# An antibody Fv against a cyanobacterial Trp-rich protein

The target is a TIGR02450 family Trp-rich protein from Cyanophyceae: MARKQKFPHLVGSKWTACQKIDGWRHFQVVNRKNKGNWVFAEIVAACDPEVRLWINAKLLKDQEIWAAGWQSLQEQELSRV

The starting binder is an antibody Fv: VH: EVQLQQSGPVLVKPGASVKISCKASGYTISDFFMHWVRQSNGKSLEWIGRIYPAIRVISYKHNFKDKASLTVDKSSSTAYMELHSLTSEDSAVYYCARGDFDYWGQGTTLTVSS VL: QAVVTQESALTTSPGETVTLTCRSSTGAVTTSNYPNWVQEKPDHLFTGLIAGTSNRLPGVPARFSGSLIGDKAALTITGAQTEDEAIYFCALYYRGVHVFGGGTKLTVL

Folding the sequences together gives this model.
């Protein structure tokens, strides 16, 4: 996907995990780094700053794993057809 | 250079379980999905499942959900697939493949004999 | 139950342009299906060519390109070489699962 391979505004972006990660669903990207040809995002749980990890930012494009924004559980279920 | 080295061929009886390994080198194993794919009789490929180790996201094709179990040991940089309740229909060559299917292991031949 | 369909065999000659296609039983292939192309050479030597419709993977010769043509994903080899004789698989992504096509055997004569 040509235009969407770049991650404009990656740092600061908010995401909802479709399955809880370490007990949390809502995350924010707080940092980024390049590793070879790949972009990695550091995500931090919205309510627990000790829950933080690096993921390949490409995963944020996968709607089976992440939804954009901090969504309620009902909003997430409705966006899946 | 990225390499995926799989465990050797396995011959087992029906009903057994087997664990196939895939050792990754040249990159950090938790940075990418690891896929598992099988090829029967040198024909079509069947995708079995994938695991993203950093956040333990695992997906299976529905017909493999009770057949396969995927894990990763980050300290040894090794992905594993355990196959359960084997039948002769599970005889195939099994591959691990990284993220975008860019790098593949050499394959592990599984023979389930009567 | 998506079925991914590819030509079973194609023949080309060195220097010619050949296009392999990848059709989905569920409808038109889009970028959301994240089409991937993989080459299989003897003895079970698999390497990736294209990821995400058109992204050529590192080390893949420039003669390989990926695109969407009509309702299908396509792999085009511009100026085929004899070493391109291989089996080519596509894979399409559907809601968390990947489905491979049956593969196209390309013969270069």
């Amino acid at each position: 996907m040509a235009r969407k391979q770049k991650f404009p505004h990656l740092v600061g972006s908010k995401w909802t995990a479709c399955q809880k990660i370490d007990g949390w669903r809502h995350f924010q990207v707080v940092n980024r780094k390049n590793k070879g040809n790949w972009v990695f995002a550091e995500i931090v749980a919205a309510c627990d700053p000790e829950v933080r990890l690096w993921i390949n930012a490409k995963l944020l494009k996968d709607q089976e794993i992440w939804a954009a924004g901090w969504q309620s559980l009902q909003e997430q279920e409705l966006s899946r057809v | 250079e990225v390499q995926l080295q799989q465990s050797g061929p396995v011959l087992v009886k029906p009903g057994a379980s087997v664990k196939i390994s895939c050792k990754a080198s040249g990159y950090t194993i938790s940075d990418f999905f690891m896929h598992w794919v099988r090829q029967s009789n040198g024909k079509s490929l069947e995708w079995i499942g994938r695991i993203y180790p950093a956040i333990r996201v695992i997906s299976y094709k529905h017909n493999f959900k009770d057949k396969a179990s995927l894990t990763v040991d980050k300290s040894s940089s090794t992905a594993y697939m355990e196959l359960h309740s084997l039948t002769s229909e599970d005889s195939a060559v099994y591959y691990c493949a990284r993220g975008d299917f860019d790098y593949w292991g050499q394959g592990t031949t599984l023979t389930v004999s009567s | 139950q998506a079925v991914v369909t590819q030509e079973s065999a194609l023949t080309t000659s060195p220097g010619e342009t050949v296009t392999l296609t990848c059709r989905s039983s569920t409808g038109a292939v889009t970028t959301s299906n994240y089409p991937n192309w993989v080459q299989e050479k003897p003895d079970h030597l698999f390497t990736g060519l294209i990821a995400g419709t058109s992204n050529r993977l590192p080390g893949v010769p420039a003669r390989f390109s990926g695109s969407l043509i009509g309702d299908k994903a396509a792999l085009t080899i511009t100026g085929a070489q004899t070493e391109d004789e291989a089996i080519y698989f596509c894979a399409l992504y559907y809601r968390g699962v990947h489905v491979f096509g049956g593969g196209t055997k390309l013969t270069v004569l």

Binder residues are marked HC (heavy chain) or LC (light chain), and unmarked residues belong to the target. Numbering runs sequentially along each chain rather than by an antibody scheme. All structures and binding effects here are computed, not measured.

The site combines an apolar surface with several charged groups. The heavy chain covers Trp38, Phe40, Leu53 and Ile55 on the strands, Leu59 on a helix, and Ile21 and Ile65 in loops. Salt bridges join HC Asp31 to Lys35, HC Asp100 to Lys58, HC Arg50 to Asp62 and LC Arg95 to Glu64. Each candidate is made from the running best, initially the starting Fv, and compared with it.

## 1. HC Y52W

HC Tyr52, in CDR-H2, lies against Ile55, Asn56 and Leu59 and hydrogen-bonds to the Asn56 backbone. If it becomes tryptophan, the Fv is predicted to bind far worse. No reliable bound arrangement emerges, so new contacts cannot be assigned. The larger indole probably cannot reproduce the fit and hydrogen bonding of the phenol.

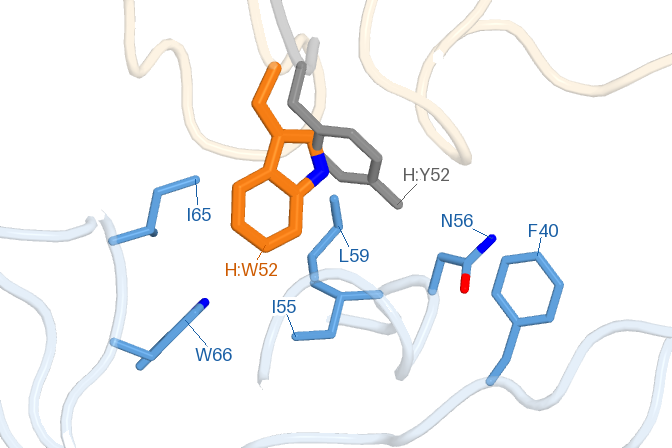
HC Y52W is shown with the old side chain gray, the new one orange and target residues, including Ile55, Asn56 and Leu59, blue. Each close-up shows one of several predicted models, with close polar atoms joined by dashes; only those that persist from model to model count as bonds in the text.

## 2. HC D31L + LC Y34R

HC Asp31, in CDR-H1, pairs with Lys35 and touches Phe40, while LC Tyr34, in CDR-L1, rests on Lys58 and hydrogen-bonds to it. This variant shows greatly reduced predicted binding, and its placement on the target is uncertain. Removing an acid beside one lysine and adding a base beside another could both be costly, but the effects cannot be separated.

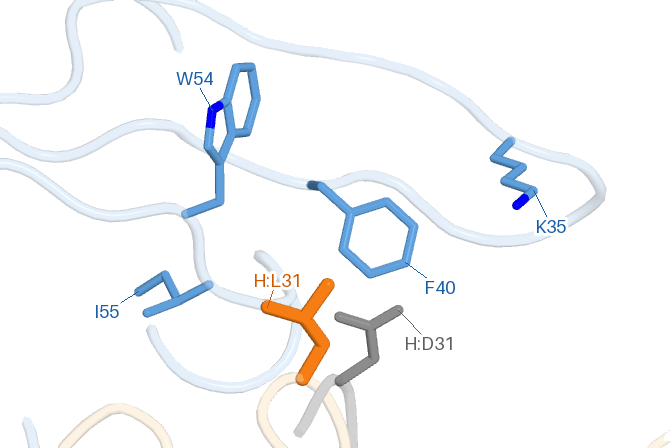
HC D31L is shown with Lys35, Phe40, Trp54 and Ile55.

## 3. LC Y34G + LC R95N

These mutations replace LC Tyr34, the partner of Lys58, and LC Arg95 of CDR-L3, which forms a salt bridge with Glu64. Under this variant, interaction with the target is expected to be essentially unaffected. The glycine makes no lasting contact, and the asparagine lies against Glu64 without pairing charges. Neither original interaction seems indispensable, though the mutations are not kept.

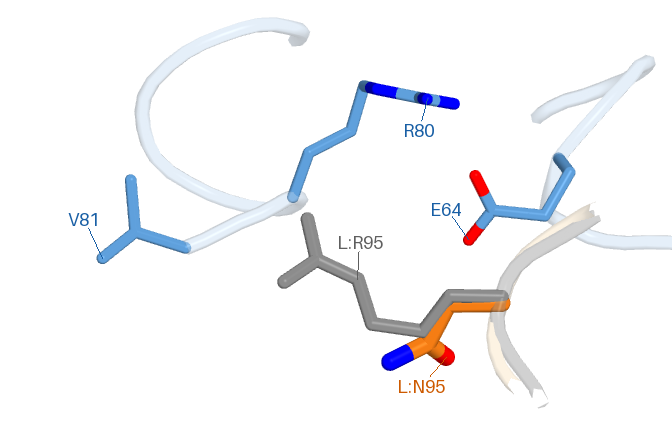
LC R95N is shown with Glu64, Arg80 and Val81.

## 4. HC F32V

HC Phe32, in CDR-H1, leans on Trp38. If valine takes its place, the Fv is predicted to bind about equally well. Valine still reaches Trp38, and neighbouring HC Asp31 gains packing against Lys35 and Trp38 and a backbone hydrogen bond to Asn56. These adjustments may offset the missing ring. The starting Fv remains the running best.

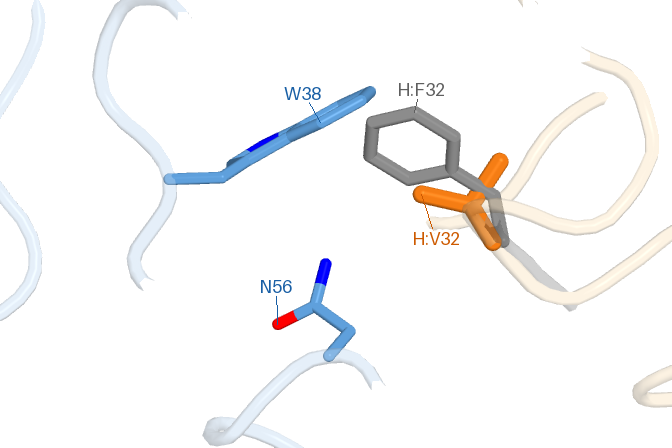
HC F32V is shown with Trp38 and Asn56.

## 5. HC V57Y

HC Val57, in CDR-H2, contacts Ile65. The tyrosine variant shows improved predicted binding and becomes the running best. Tyrosine keeps the same partner, while HC Arg56 gains a salt bridge to Asp22 and HC Ile55 loses contact with Leu53. The broad ring may cover Ile65 more fully, and the new charge pair may also contribute.

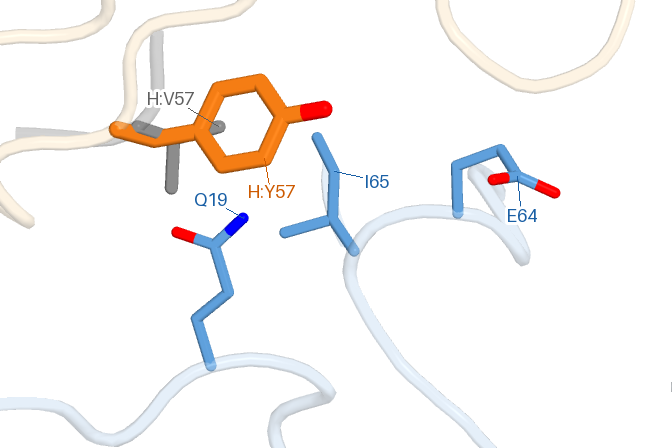
HC V57Y is shown with Gln19, Glu64 and Ile65.

## 6. HC Y52T

In the running best, HC Tyr52 touches Ile55 and Leu59 and retains its hydrogen bond to the Asn56 backbone. With threonine here, the interaction is predicted to be strongly disfavoured, and the complex cannot be modelled with confidence. Threonine also carries a hydroxyl, but it is probably too short to place that group or fill the space as tyrosine does.

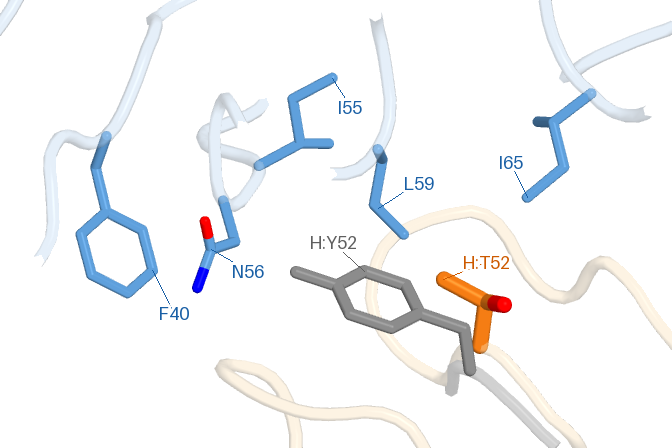
HC Y52T is shown with Phe40, Ile55, Asn56, Leu59 and Ile65.

## 7. LC Y93F

LC Tyr93, in CDR-L3, sits against Asp62 and hydrogen-bonds to it. If it becomes phenylalanine, the Fv is expected to bind worse. The ring now contacts Glu64 instead. Since the mutation removes only the hydroxyl, the hydrogen bond to Asp62 is the likely reason to prefer tyrosine.

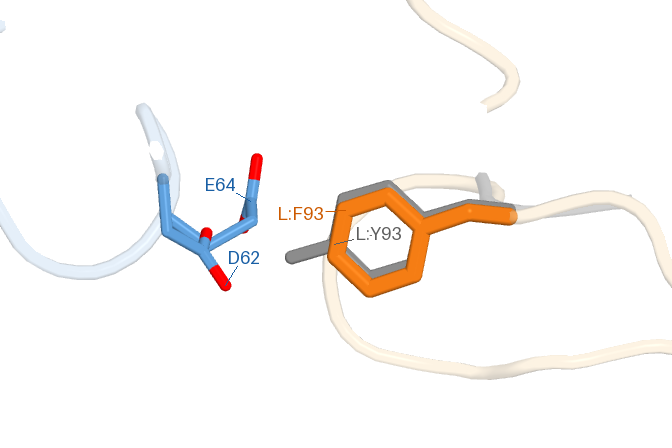
LC Y93F is shown with Asp62 and Glu64.

## 8. HC T28V + LC G96L

HC Thr28, in CDR-H1, only grazes Lys35 in the running best, and LC Gly96, in CDR-L3, scarcely meets Glu64. The double variant shows sharply reduced predicted binding. Valine remains marginal to Lys35, whereas leucine presses against Glu64. Apolar bulk beside a carboxylate, or the loss of glycine's backbone freedom, could be responsible, although a cost from HC T28V cannot be excluded.

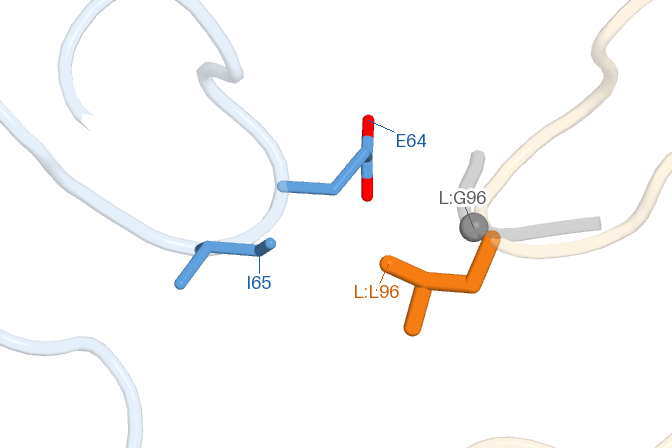
LC G96L is shown with Glu64 and Ile65.

## 9. HC Y57L

This mutation puts leucine in place of HC Tyr57, which lies on Ile65. Under this variant, the modelled interaction is strongly disfavoured. Leucine still touches Ile65, and HC Ile55 regains Leu53, so the contacts alone do not explain the loss. Together with the result for valine, it suggests that tyrosine offers something here that a branched aliphatic group lacks.

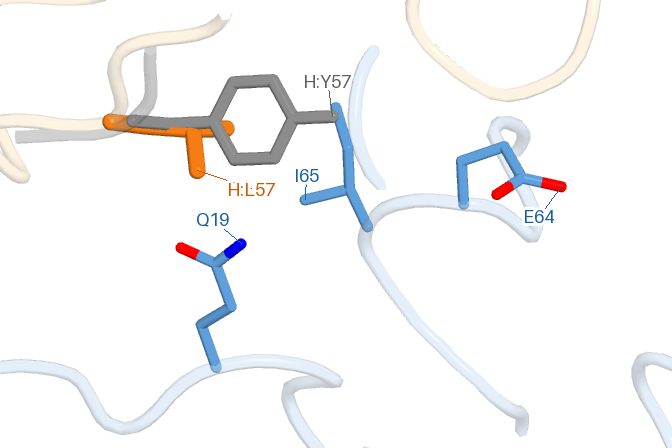
HC Y57L is shown with Gln19, Glu64 and Ile65.

## 10. HC I55F

HC Ile55, in CDR-H2, rests on Ile21. If phenylalanine replaces it, the Fv is predicted to bind about as well as before. The ring reaches Ile21, Leu53, Ile55, Leu59 and Ile65 of the target, but HC Arg56 loses its salt bridge to Asp22. The gain and loss may cancel, and the mutation is not carried forward.

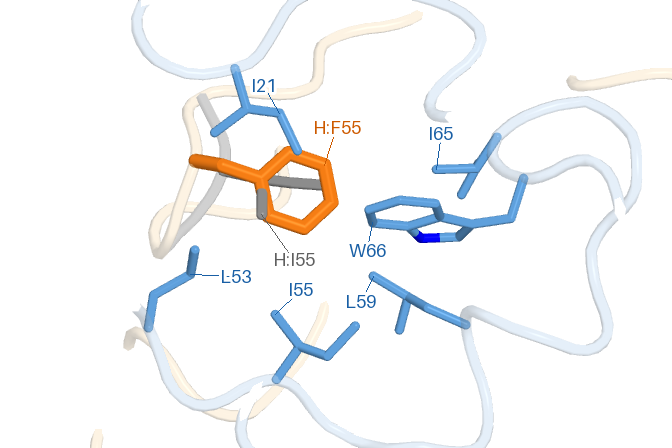
HC I55F is shown with target Ile21, Leu53, Ile55, Leu59 and Ile65.

## 11. HC G99M

HC Gly99, in CDR-H3, has no persistent contact with the target. With methionine here, the interaction is predicted to be favoured, and this candidate becomes the running best. Methionine lies against Asn56 and Lys58, while HC Phe32 gains contact with Phe40 and HC Tyr52 with Asn56. The flexible side chain probably fills vacant space and helps its neighbours settle.

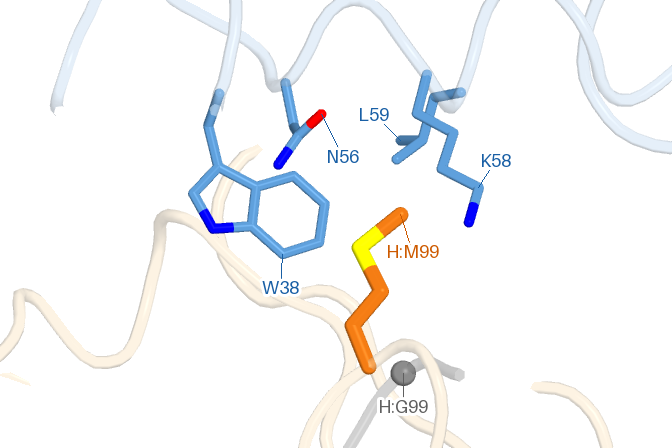
HC G99M is shown with Trp38, Asn56, Lys58 and Leu59.

## 12. HC R56H + HC M99S

HC Arg56, in CDR-H2, pairs with Asp22, and HC Met99 contacts Asn56 and Lys58. This variant shows reduced computed binding. Histidine hardly reaches Asp22, serine holds no stable contact, and HC Phe32 parts from Phe40. The result fits a need for a substantial side chain at HC position 99, but the lost salt bridge may share the blame.

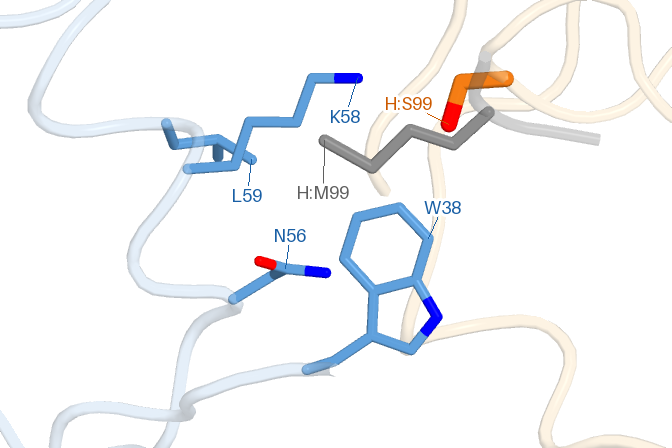
HC M99S is shown with Trp38, Asn56, Lys58 and Leu59.

## 13. HC Y52W

Tryptophan is now tried alongside HC Tyr57 and HC Met99, where HC Tyr52 contacts Ile55, Asn56 and Leu59 and bonds to the Asn56 backbone. If this mutation is made, the Fv is predicted to bind far worse. The indole touches Ile55 and Leu59 but loses Asn56 altogether, and HC Phe32 loses Phe40. Apolar contact apparently cannot replace tyrosine's particular fit at Asn56.

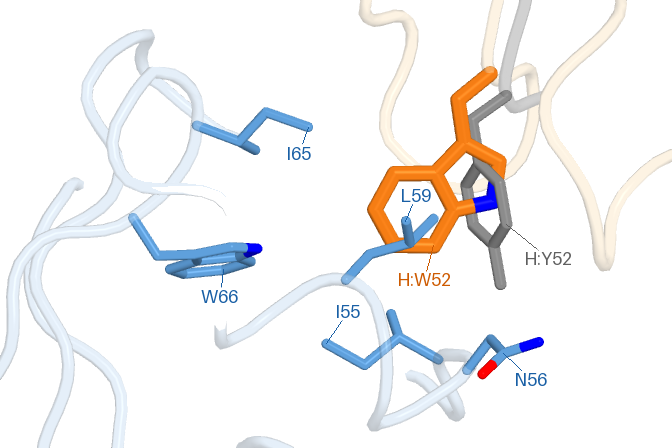
HC Y52W is shown with Ile55, Asn56, Leu59, Ile65 and Trp66.

## 14. LC S54E

LC Ser54, in CDR-L2, hydrogen-bonds to Arg3 near the target's N terminus. Under the glutamate variant, the interaction is expected to be largely unaffected. Despite its complementary charge, glutamate only brushes Arg3 and forms no salt bridge. The original hydrogen bond probably contributes little, and the running best keeps its serine.

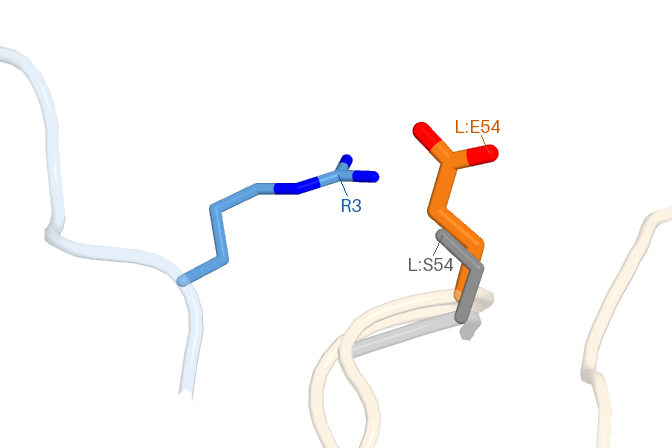
LC S54E is shown with Arg3.

## 15. LC Y34W + LC R56F

LC Tyr34 now hydrogen-bonds to the Lys61 backbone, and LC Arg56, in CDR-L2, skims Met1, Ala2 and Arg3. The double variant shows improved predicted binding and becomes the running best. Tryptophan lies against Asp62 and phenylalanine against Ala2, although HC Tyr52 loses contact with Ile55. Added aromatic surface and the removal of a positive charge near Arg3 may both help, but neither mutation is tested alone.

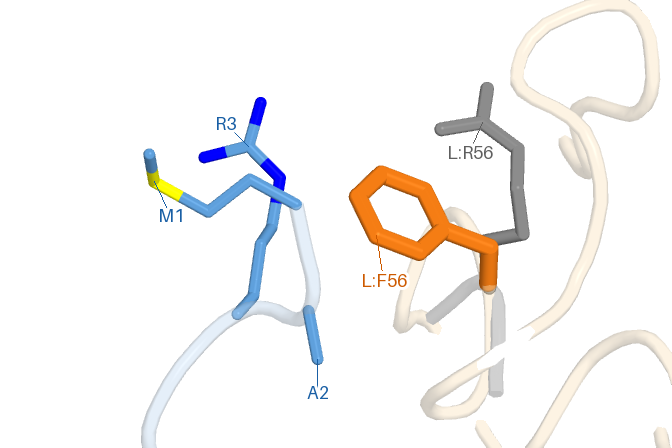
LC R56F is shown with Met1, Ala2 and Arg3.

## 16. LC F56I + LC G96H

LC Phe56 rests on Ala2, and LC Gly96 lies just within reach of Glu64. With isoleucine and histidine in their places, the modelled interaction is disfavoured. Isoleucine keeps little contact with Ala2. Histidine meets Glu64 and hydrogen-bonds to Arg80, but HC Met99 loses its contacts with Asn56 and Leu59. Bulk at LC position 96 may shift the Fv, though here too a second mutation clouds the cause.

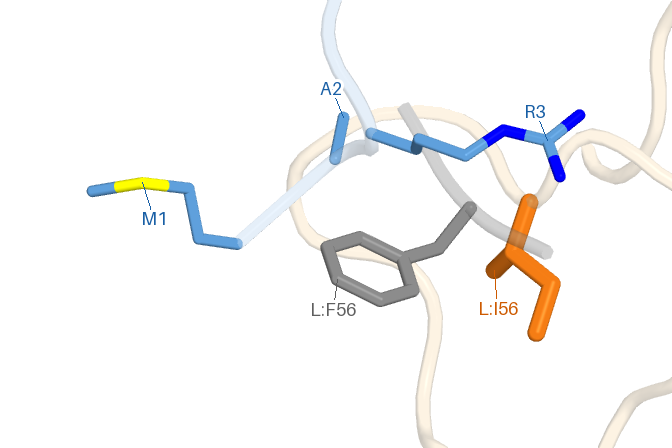
LC F56I is shown with Met1, Ala2 and Arg3.

## 17. HC F32M

HC Phe32 now spans Trp38 and Phe40. If it becomes methionine, the Fv is expected to bind about equally well. The new side chain keeps only Trp38, HC Met99 trades Leu59 for Trp38, and LC Trp34 gains Lys61. As with valine, the interface seems to adjust around another apolar residue. The mutation is not kept.

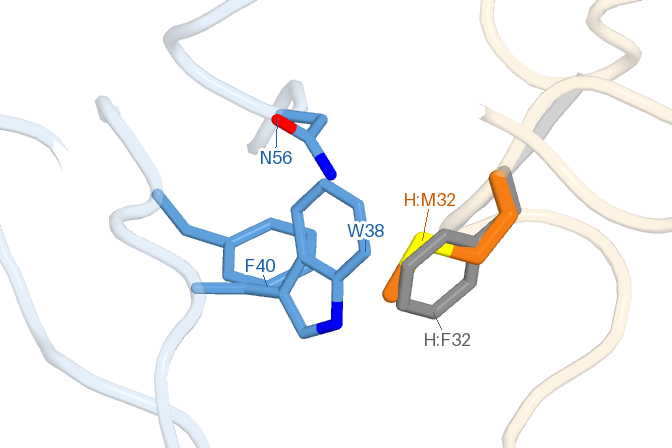
HC F32M is shown with Trp38, Phe40 and Asn56.

## 18. LC F56L

Leucine replaces LC Phe56, whose ring contacts Ala2. The variant shows essentially unchanged predicted binding, and the running best stands. Leucine only grazes Ala2, and HC Met99 loses Leu59. Close aromatic contact with Ala2 therefore seems dispensable.

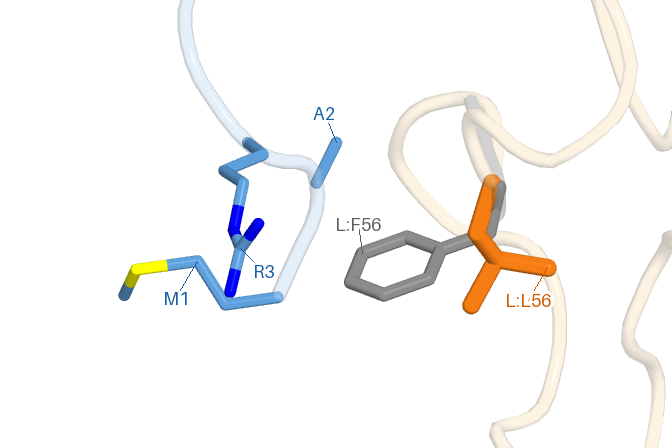
LC F56L is shown with Met1, Ala2 and Arg3.

## The resulting design and the target's preferences

The best design overall is candidate 15, which carries HC V57Y + HC G99M + LC Y34W + LC R56F. Its interface is modelled with confidence, and it is predicted to bind far better than the starting Fv.

Its sequence is: VH: EVQLQQSGPVLVKPGASVKISCKASGYTISDFFMHWVRQSNGKSLEWIGRIYPAIRYISYKHNFKDKASLTVDKSSSTAYMELHSLTSEDSAVYYCARMDFDYWGQGTTLTVSS VL: QAVVTQESALTTSPGETVTLTCRSSTGAVTTSNWPNWVQEKPDHLFTGLIAGTSNFLPGVPARFSGSLIGDKAALTITGAQTEDEAIYFCALYYRGVHVFGGGTKLTVL

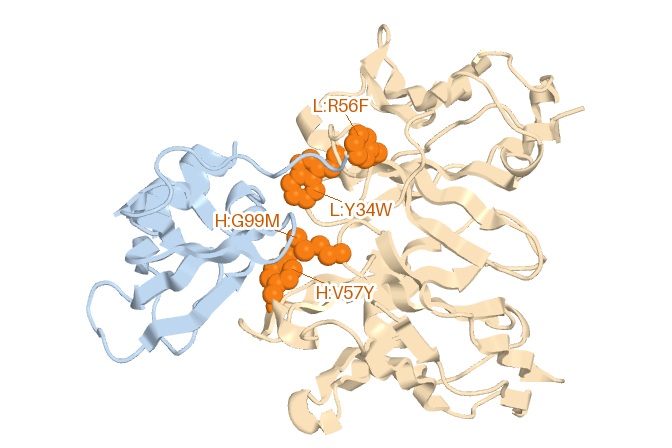
The final complex is shown with the target pale blue, the binder pale orange and the side chains that differ from the start as orange spheres.

The predictions favour a heavy chain fitted closely to the surface around Asn56, Lys58, Leu59 and Ile65. They call for tyrosine at HC position 52 to reach the Asn56 backbone, tyrosine rather than valine or leucine at HC position 57, and a long apolar side chain such as methionine at HC position 99. On the light chain, they favour keeping the LC Tyr93 hydroxyl for Asp62, and LC Trp34 together with phenylalanine or leucine at LC position 56.

The salt bridges from HC Asp31, HC Arg50 and HC Asp100 persist in the final model, as does HC Phe33 against Leu59 and Ile65, but none is tested on its own. HC positions 32 and 55 tolerate the apolar replacements tried, and LC position 54 accepts glutamate.

The predictions argue against enlarging or shortening HC Tyr52. Less certainly, because the evidence comes from paired mutations, they also discourage bulk in place of LC Gly96 and a loss of charge complementarity around Lys35 and Lys58. Extra contact alone does not ensure better predicted binding, particularly when existing interactions are given up to make it.